# A nanobody against acyl carrier protein

The target is the acyl carrier protein of Limisphaerales. The surface covered by the nanobody consists of a helix with exposed aliphatic side chains and an adjoining loop that mixes hydrophobic and charged residues. All structures and outcomes here are computed predictions, not laboratory measurements.

Target sequence: MAHMVDTEKIKALLWSAVDELNLQLRRDQRLAKSPEERLTGEGGRLDSLGLINLLVLTEQRIEAEFGCSVMLADDRAMAADTNPFATLGTLTEHIRKTLEQKLS

Starting nanobody: QVKLQESGGGLVQPGGSLRLSCASSVPTSKIYFMGWYRQAPGKQRELVAGIFMFVMTEYADSVKGRFTISRDDAKNTVFLQMNSLTTEDTAVYYCNAIKSMLRRAQEYWGQGTQVTVSS

Predicted complex (target, then binder):
Amino acid sequence: MAHMVDTEKIKALLWSAVDELNLQLRRDQRLAKSPEERLTGEGGRLDSLGLINLLVLTEQRIEAEFGCSVMLADDRAMAADTNPFATLGTLTEHIRKTLEQKLS
Amino acid sequence: QVKLQESGGGLVQPGGSLRLSCASSVPTSKIYFMGWYRQAPGKQRELVAGIFMFVMTEYADSVKGRFTISRDDAKNTVFLQMNSLTTEDTAVYYCNAIKSMLRRAQEYWGQGTQVTVSS
Repeated sequence: MAHMVDTEKIKALLWSAVDELNLQLRRDQRLAKSPEERLTGEGGRLDSLGLINLLVLTEQRIEAEFGCSVMLADDRAMAADTNPFATLGTLTEHIRKTLEQKLS
Repeated sequence: QVKLQESGGGLVQPGGSLRLSCASSVPTSKIYFMGWYRQAPGKQRELVAGIFMFVMTEYADSVKGRFTISRDDAKNTVFLQMNSLTTEDTAVYYCNAIKSMLRRAQEYWGQGTQVTVSS
């Protein structure tokens, strides 16, 4: 079954995961729901535990919505020319690419 | 439960090298993050180097160019190669792993291995 995965649906799933992560954070540590919000690298707001918590929450939502298990930090992520975990925007595109490959 | 066993620490002269090893009781291919932290007397524990799912690495600024983290999934082991050591690198070095669990990530720590850089 071929799927065209809607970026807006992916953003909705990711924003929901951000909302849950933010419930665990003080107000001054919370992530803004913006494609430009930096996660890792220069100016990034998350340490390694924070990033992995976000990825796990997102993977859970993907499984619930699409019925498949994905690992967002896999060999493809590691081979990328740019850091797919740099911002919420780059993470959104990484999720989309991962799902399109998984569902195709 | 993930168990982490560090080895390779010891006493070394300034400018010397050491290689730390951290063996994992579970396949390292199933661990999202493995890394090394260090804690010197009177200081807070700080990240030294980390490796995220094989190849995405991060380093503390103070060790960039001198330390290299690597991973061997056939041995379920993460290594820290430490070159050009200075007395400022003296600390207990701890292996850290983060594995996914239902609804949360779980953090695991080794017992630590002492690295002492002294002339």

At the start, binder Tyr32 and Phe33 in CDR1 and Ile98 in CDR3 gather around target Ile52 on the helix. In CDR2, binder Phe52 spans helix and loop, while residues 53 to 56 lie along the loop. Numbering is sequential along each chain, not an antibody scheme. Each trial alters the baseline, the best design so far, and changes carry forward only if they improve on it.

## Trial 1: Phe33→Gln and Met53→Arg

Relative to the baseline, Phe33→Gln with Met53→Arg is predicted to be detrimental to binding. Binder Phe33 rests on target Ser48 and Ile52, and Met53 on target Met71 and Ala73, whereas the variant cannot be placed reliably. Polar replacements may suit these largely nonpolar contacts poorly.

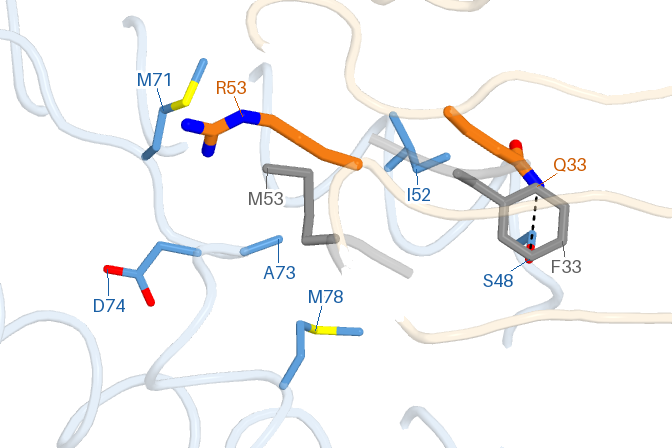
Phe33→Gln and Met53→Arg, with old side chains gray, new ones orange, and target residues including Ser48, Ile52, Met71 and Ala73 blue. Here and below, any dashes link polar atoms that lie close in one sampled model; only those that persist from model to model count as bonds in the text.

## Trial 2: Arg104→Leu

According to the model, Arg104→Leu likely diminishes binding. The arginine only grazes target Val56 and Gln60, yet no dependable complex emerges with leucine. Such light contacts do not explain the loss.

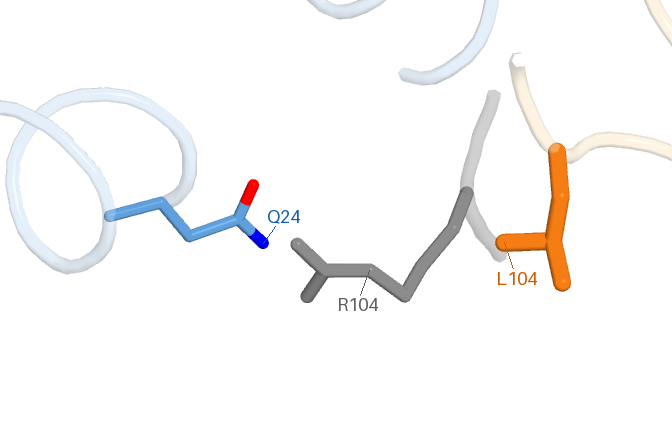
Arg104→Leu, shown with target Gln24.

## Trial 3: Glu58→Phe

With Glu58→Phe, the predicted grip on the target loosens. The glutamate hydrogen-bonds to target Ser48, which a phenyl ring cannot do, and the variant's placement is uncertain. Either the missing bond or the added bulk could be responsible.

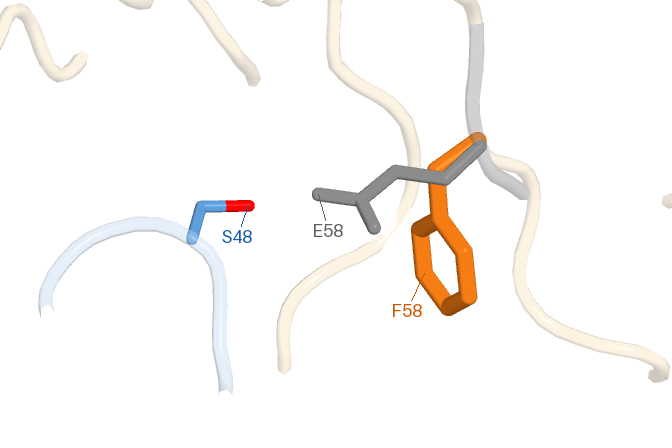
Glu58→Phe beside target Ser48, with the variant laid onto the earlier design's pose.

## Trial 4: Met56→His and Arg104→Glu

Met56→His with Arg104→Glu seems to hurt modelled binding. Binder Met56 lies against target Met78 and Phe85, while Arg104 skims the helix, and the variant finds no convincing orientation. Histidine may match that greasy patch less well, but the charge reversal could also contribute.

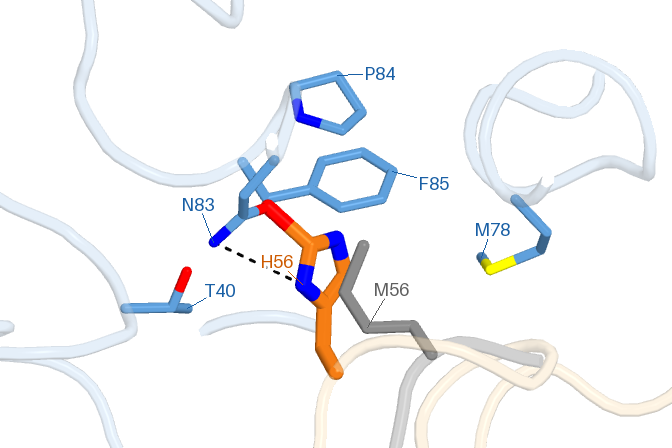
Met56→His near target Thr40, Met78 and Phe85.

## Trial 5: Phe52→Ser

The Phe52→Ser variant's predicted affinity decreases. The ring contacts target Leu51, Ile52, Leu55, Ala73 and Phe85, and with serine the binding mode is unresolved. A small hydroxyl side chain probably leaves this hydrophobic hollow unfilled.

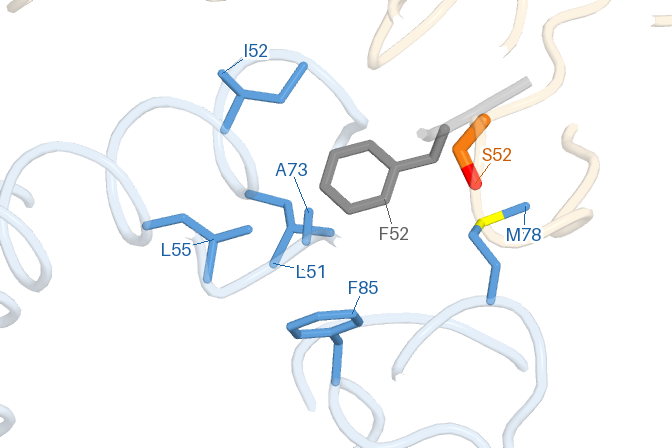
Phe52→Ser among target Leu51, Ile52, Leu55, Ala73 and Phe85.

## Trial 6: Ile98→Asp and Leu102→Ile

Ile98→Asp with Leu102→Ile is expected to impair binding relative to the baseline. Binder Ile98 sits on target Leu49 and Ile52, while Leu102 merely brushes target Gln60. The variant has no trustworthy placement, plausibly because a carboxylate is costly to bury against aliphatic groups, although neither change is tested alone.

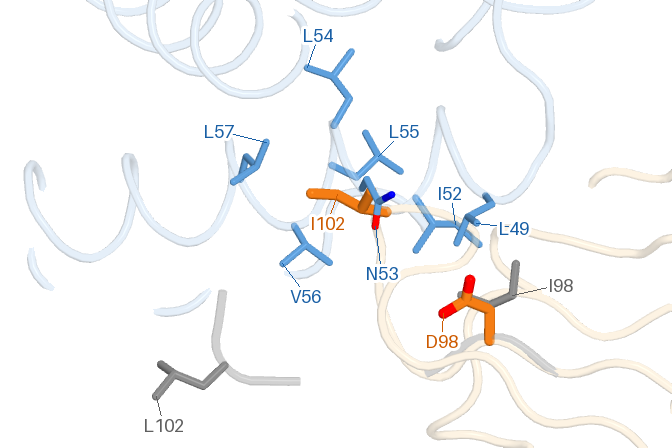
Ile98→Asp and Leu102→Ile with target Leu49, Ile52 and Val56, the variant laid onto the earlier design's pose.

## Trial 7: Arg103→Ser and Arg104→Asn

The model suggests that Arg103→Ser with Arg104→Asn diminishes binding. Both arginines lightly touch the target helix around Gln60, and without them the complex is poorly defined. Losing two positive charges may matter, but the contacts offer no clear cause.

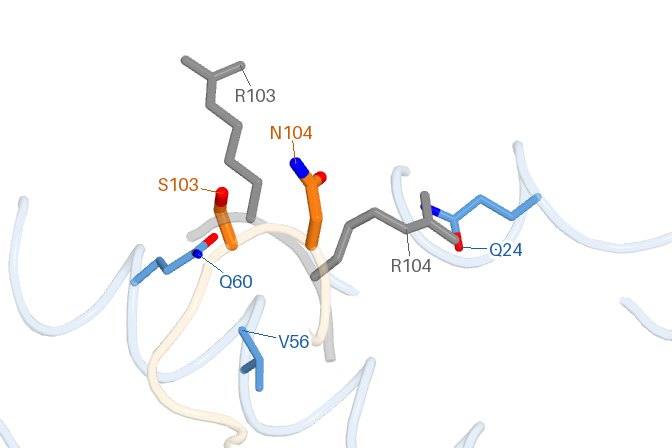
Arg103→Ser and Arg104→Asn with target Gln24, Val56 and Gln60.

## Trial 8: Tyr32→Gln and Leu102→Tyr

With Tyr32→Gln and Leu102→Tyr, the computed grip tightens, and both changes enter the baseline. Binder Tyr32 contacts target Ile52, Val56 and Met71 and hydrogen-bonds to Glu59, whereas the smaller glutamine meets target Ile52 and Ala73. Binder Tyr102 makes no lasting contact.

The nanobody also shifts. Its Met53, Phe54 and Ile98 gain target Asp75, Arg76 and Ser48, respectively, while its Phe33 leaves target Ile52 and its Glu58 loses the bond to target Ser48. The benefit may come from this reseating as a whole, which shows that neither hydrogen bond is indispensable in the model.

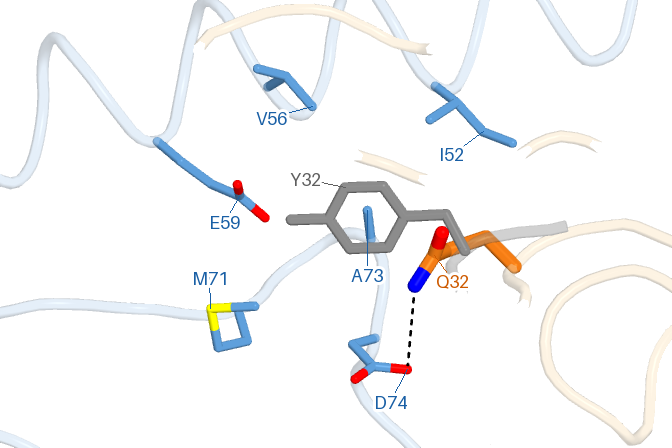
Tyr32→Gln among target Ile52, Val56, Glu59, Met71 and Ala73.

## Trial 9: Arg104→Lys and Glu107→Leu

Arg104→Lys with Glu107→Leu appears to hurt predicted binding. The lysine stays marginal, near target Val56, and the leucine settles onto target Leu49. However, the binder moves, gaining a contact with target Met78 but surrendering those just acquired with Asp75, Arg76 and Ser48. These losses may outweigh the new hydrophobic packing.

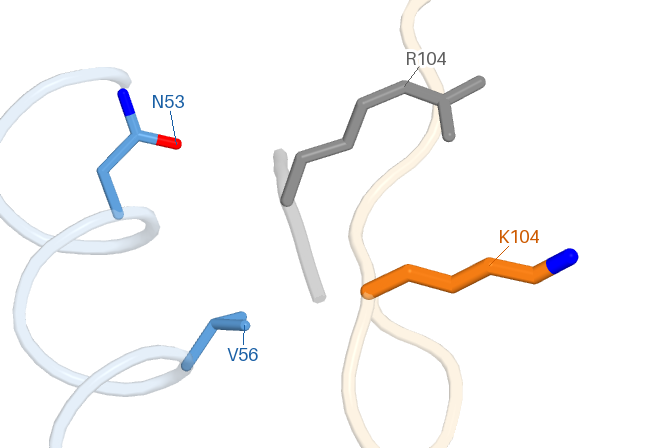
Arg104→Lys near target Asn53 and Val56.

## Trial 10: Met53→Leu and Phe54→Gly

With Met53→Leu and Phe54→Gly, predicted affinity is roughly maintained, so the baseline stands. Binder position 53 exchanges target Ala73, Asp74, Asp75 and Met78 for Phe85, and glycine gives up the ring's contact with target Arg76. Either leucine compensates, or those loop contacts contribute little in this arrangement.

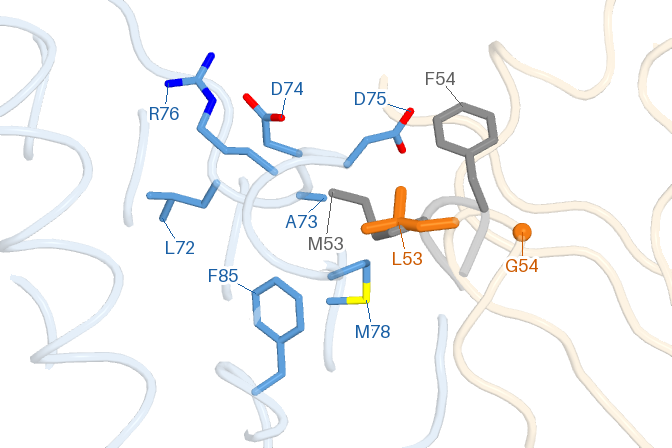
Met53→Leu and Phe54→Gly with target Ala73, Asp74, Arg76 and Phe85.

## Trial 11: Phe52→Tyr

Phe52→Tyr is predicted to benefit binding relative to the baseline, and it is carried forward. The ring keeps target Leu51 and Ile52 and trades Phe85 for Ser48. Binder Phe54 picks up target Phe85 as binder Met56 releases it, and binder Met53 loses target Ala73 and Asp75.

The only chemical difference is a hydroxyl group. Tyrosine plausibly suits a site where aliphatic side chains border a serine, since it offers a nonpolar face and a polar tip, although no new hydrogen bond is evident.

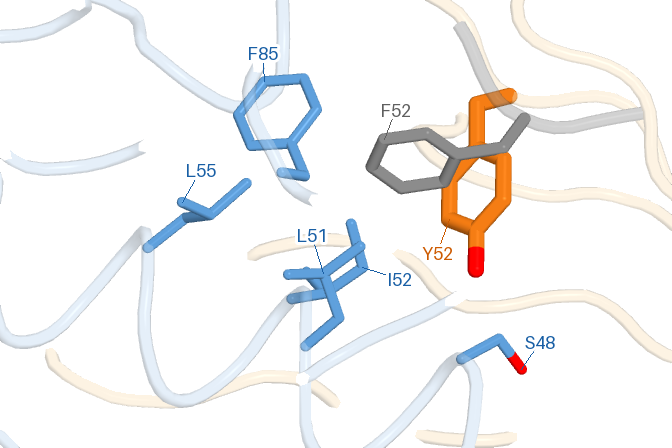
Phe52→Tyr among target Ser48, Leu51, Ile52 and Phe85.

## Trial 12: Gln32→Glu and Ala105→Ile

By the model's account, Gln32→Glu with Ala105→Ile likely weakens binding. Glutamate keeps target Ile52 but loses Ala73. Binder Ala105 nestles against target Ile52 and Asn53, with a backbone hydrogen bond to the latter, whereas isoleucine touches Leu49, Asn53 and Val56 without that bond. The branched side chain may hold the backbone away, though the new charge could also be unfavorable.

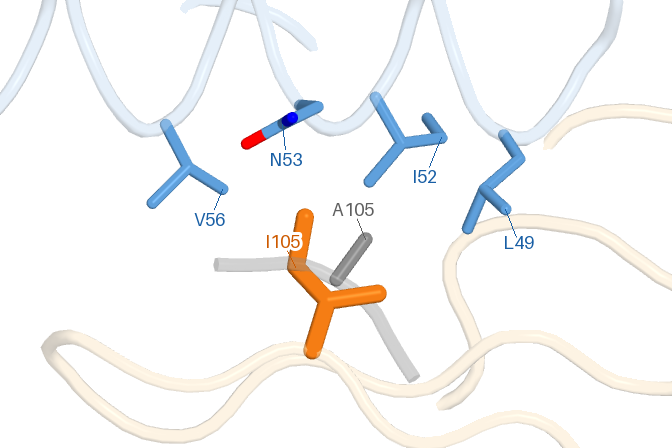
Ala105→Ile against target Leu49, Ile52, Asn53 and Val56.

## Trial 13: Phe54→Ile and Ala105→Gln

With Phe54→Ile and Ala105→Gln, the modelled grip loosens sharply. The ring's packing against target Leu51 and Phe85 disappears, as does the backbone bond to target Asn53, and both replacements make only glancing contact. The binder shifts, and its Gln32, Met53 and Ile98 each lose a partner. Crowding at position 105 is again a possible cause, inseparable here from the missing ring.

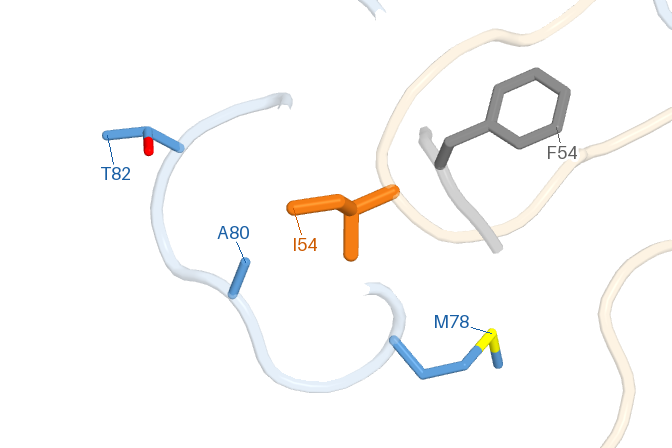
Phe54→Ile near target Met78, Ala80 and Thr82, with the old binder laid onto the new pose.

## Trial 14: Met53→Val and Ile98→Val

Met53→Val with Ile98→Val seems to help predicted binding, and both join the baseline. Binder Val53 keeps target Asp74 and adds Arg76, while Val98 retains target Ser48, Leu49 and Ile52. Compact valines may fit more snugly and lose less flexibility on binding. The new contact belongs to position 53, but either change could supply the gain.

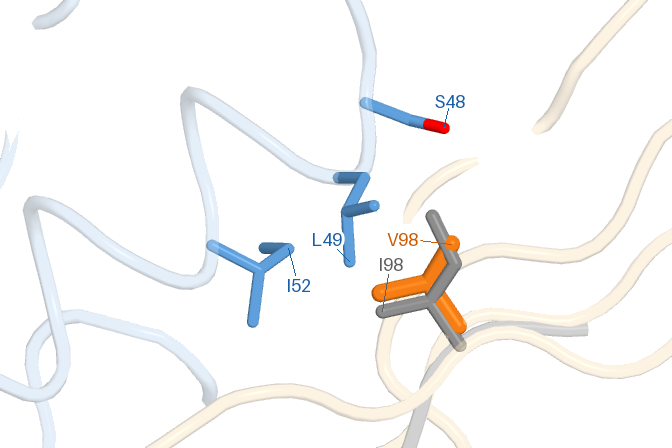
Ile98→Val against target Ser48, Leu49 and Ile52.

## Trial 15: Phe33→Tyr and Arg103→Val

Computed affinity falls with Phe33→Tyr and Arg103→Val. Either ring rests on target Ser48, but where arginine lies against target Gln60, valine scarcely reaches Val56, Leu57 and Gln60. Lost reach is a reasonable explanation, though the added hydroxyl may have its own cost.

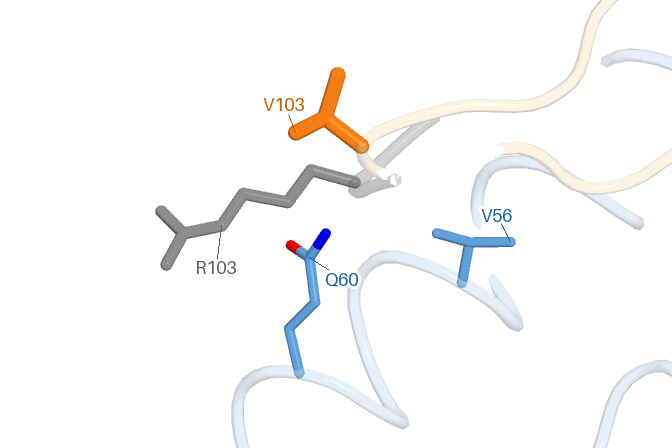
Arg103→Val near target Val56 and Gln60.

## Trial 16: Tyr52→His and Phe54→Lys

Against the baseline, Tyr52→His with Phe54→Lys is expected to be detrimental to binding. Histidine keeps target Ser48 and reaches Met78, but abandons Leu51 and Ile52. Lysine forfeits target Ala73 and Phe85 and only brushes Arg76. Binder Met56 moves from target Thr40 to Met78 and Ala79, apparently too little to replace two hydrophobic rings.

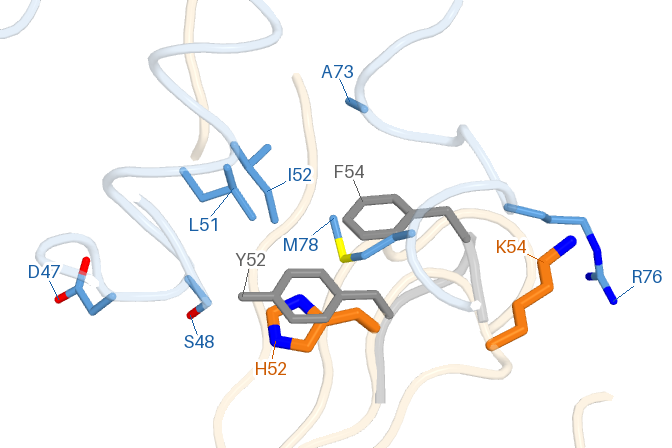
Tyr52→His and Phe54→Lys with target Ser48, Leu51, Ile52, Arg76 and Met78.

## Trial 17: Ser100→Asp

The model indicates that Ser100→Asp greatly diminishes binding. Serine just grazes target Ile52 and Val56, and aspartate has no stable partner. The contacts do not explain so large an effect, though charge beside a nonpolar surface or an altered CDR3 shape might.

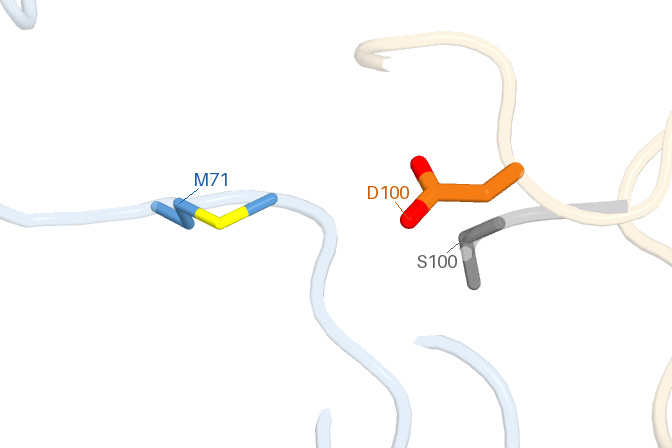
Ser100→Asp with target Met71, the old binder laid onto the new pose.

## Trial 18: Tyr52→Leu and Val98→Leu

The predicted grip slackens markedly with Tyr52→Leu and Val98→Leu. Binder Leu52 keeps tyrosine's partners, while Leu98 loses target Ser48. The nanobody shifts, parting its Phe54, Arg103 and Ala105 from their packing against target Phe85, Gln60 and Asn53, respectively. Shape, beyond hydrophobicity alone, seems to matter in this central region.

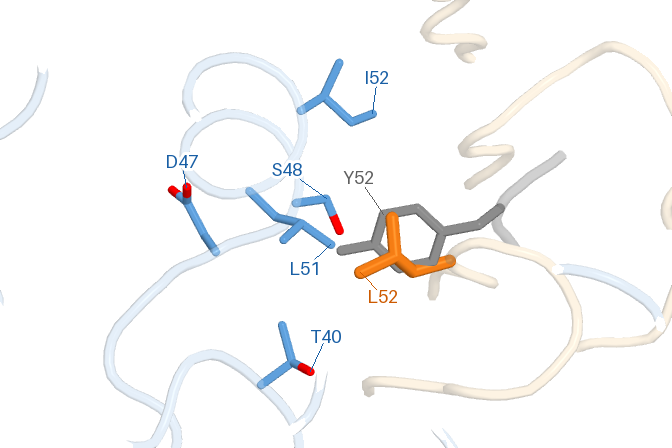
Tyr52→Leu beside target Ser48, Leu51 and Ile52.

## Trial 19: Val53→Thr and Phe54→Tyr

Expected affinity decreases with Val53→Thr and Phe54→Tyr. Threonine only skims target Asp74 and Arg76, where valine sits closely, and tyrosine keeps target Phe85 but loses Ala73. A new salt bridge from binder Asp73 to target Arg76 does not rescue the variant. The added hydroxyls may be awkward to bury against the loop.

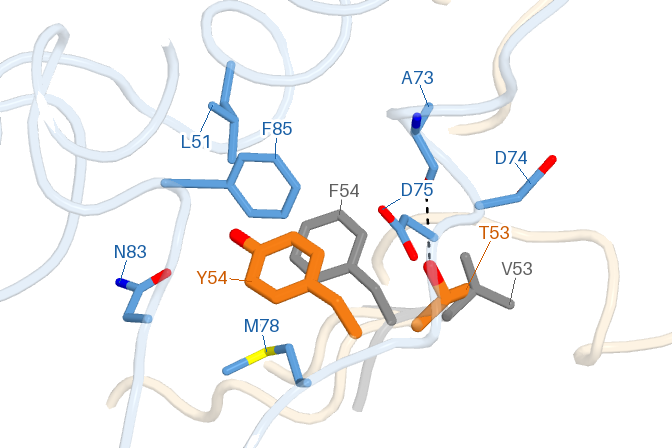
Val53→Thr and Phe54→Tyr with target Ala73, Asp74 and Phe85.

## The resulting design

The best design is that of trial 14, carrying Tyr32→Gln, Phe52→Tyr, Met53→Val, Ile98→Val and Leu102→Tyr. It is predicted to bind far better than the starting nanobody, and its interface is modelled with confidence.

Final sequence: QVKLQESGGGLVQPGGSLRLSCASSVPTSKIQFMGWYRQAPGKQRELVAGIYVFVMTEYADSVKGRFTISRDDAKNTVFLQMNSLTTEDTAVYYCNAVKSMYRRAQEYWGQGTQVTVSS

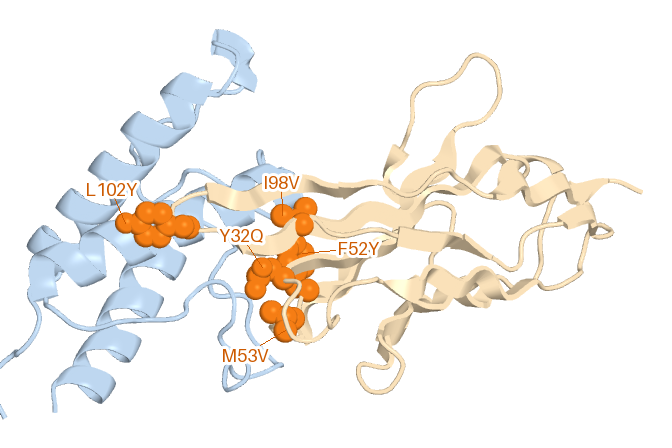
The final complex, with the target pale blue, the binder pale orange and the changed side chains as orange spheres.

## What the target wants from a binder

The predictions favor close, uncharged packing around target Ser48, Leu49, Leu51 and Ile52. The binder supplies this with a large aromatic at position 52, preferably tyrosine, and a compact aliphatic at 98, supported by Gln32 and Phe33. Further along the helix, the preferred design has a small Ala105, whose backbone bonds to target Asn53, and a long Arg103 that reaches target Gln60. At the loop, binder Val53 meets target Asp74 and Arg76, and binder Phe54 covers target Ala73 and Phe85, although an earlier baseline tolerates losing that ring alongside Met53→Leu.

Among single changes, the predictions disfavor serine at binder position 52, phenylalanine at 58, leucine at 104 and especially aspartate at 100. Paired changes argue less directly against bulk at 105, charge at 98, polar side chains at 53 and 54, and leucines at both 52 and 98. Throughout, a new contact appears worthwhile only if the rest of the interface remains well seated.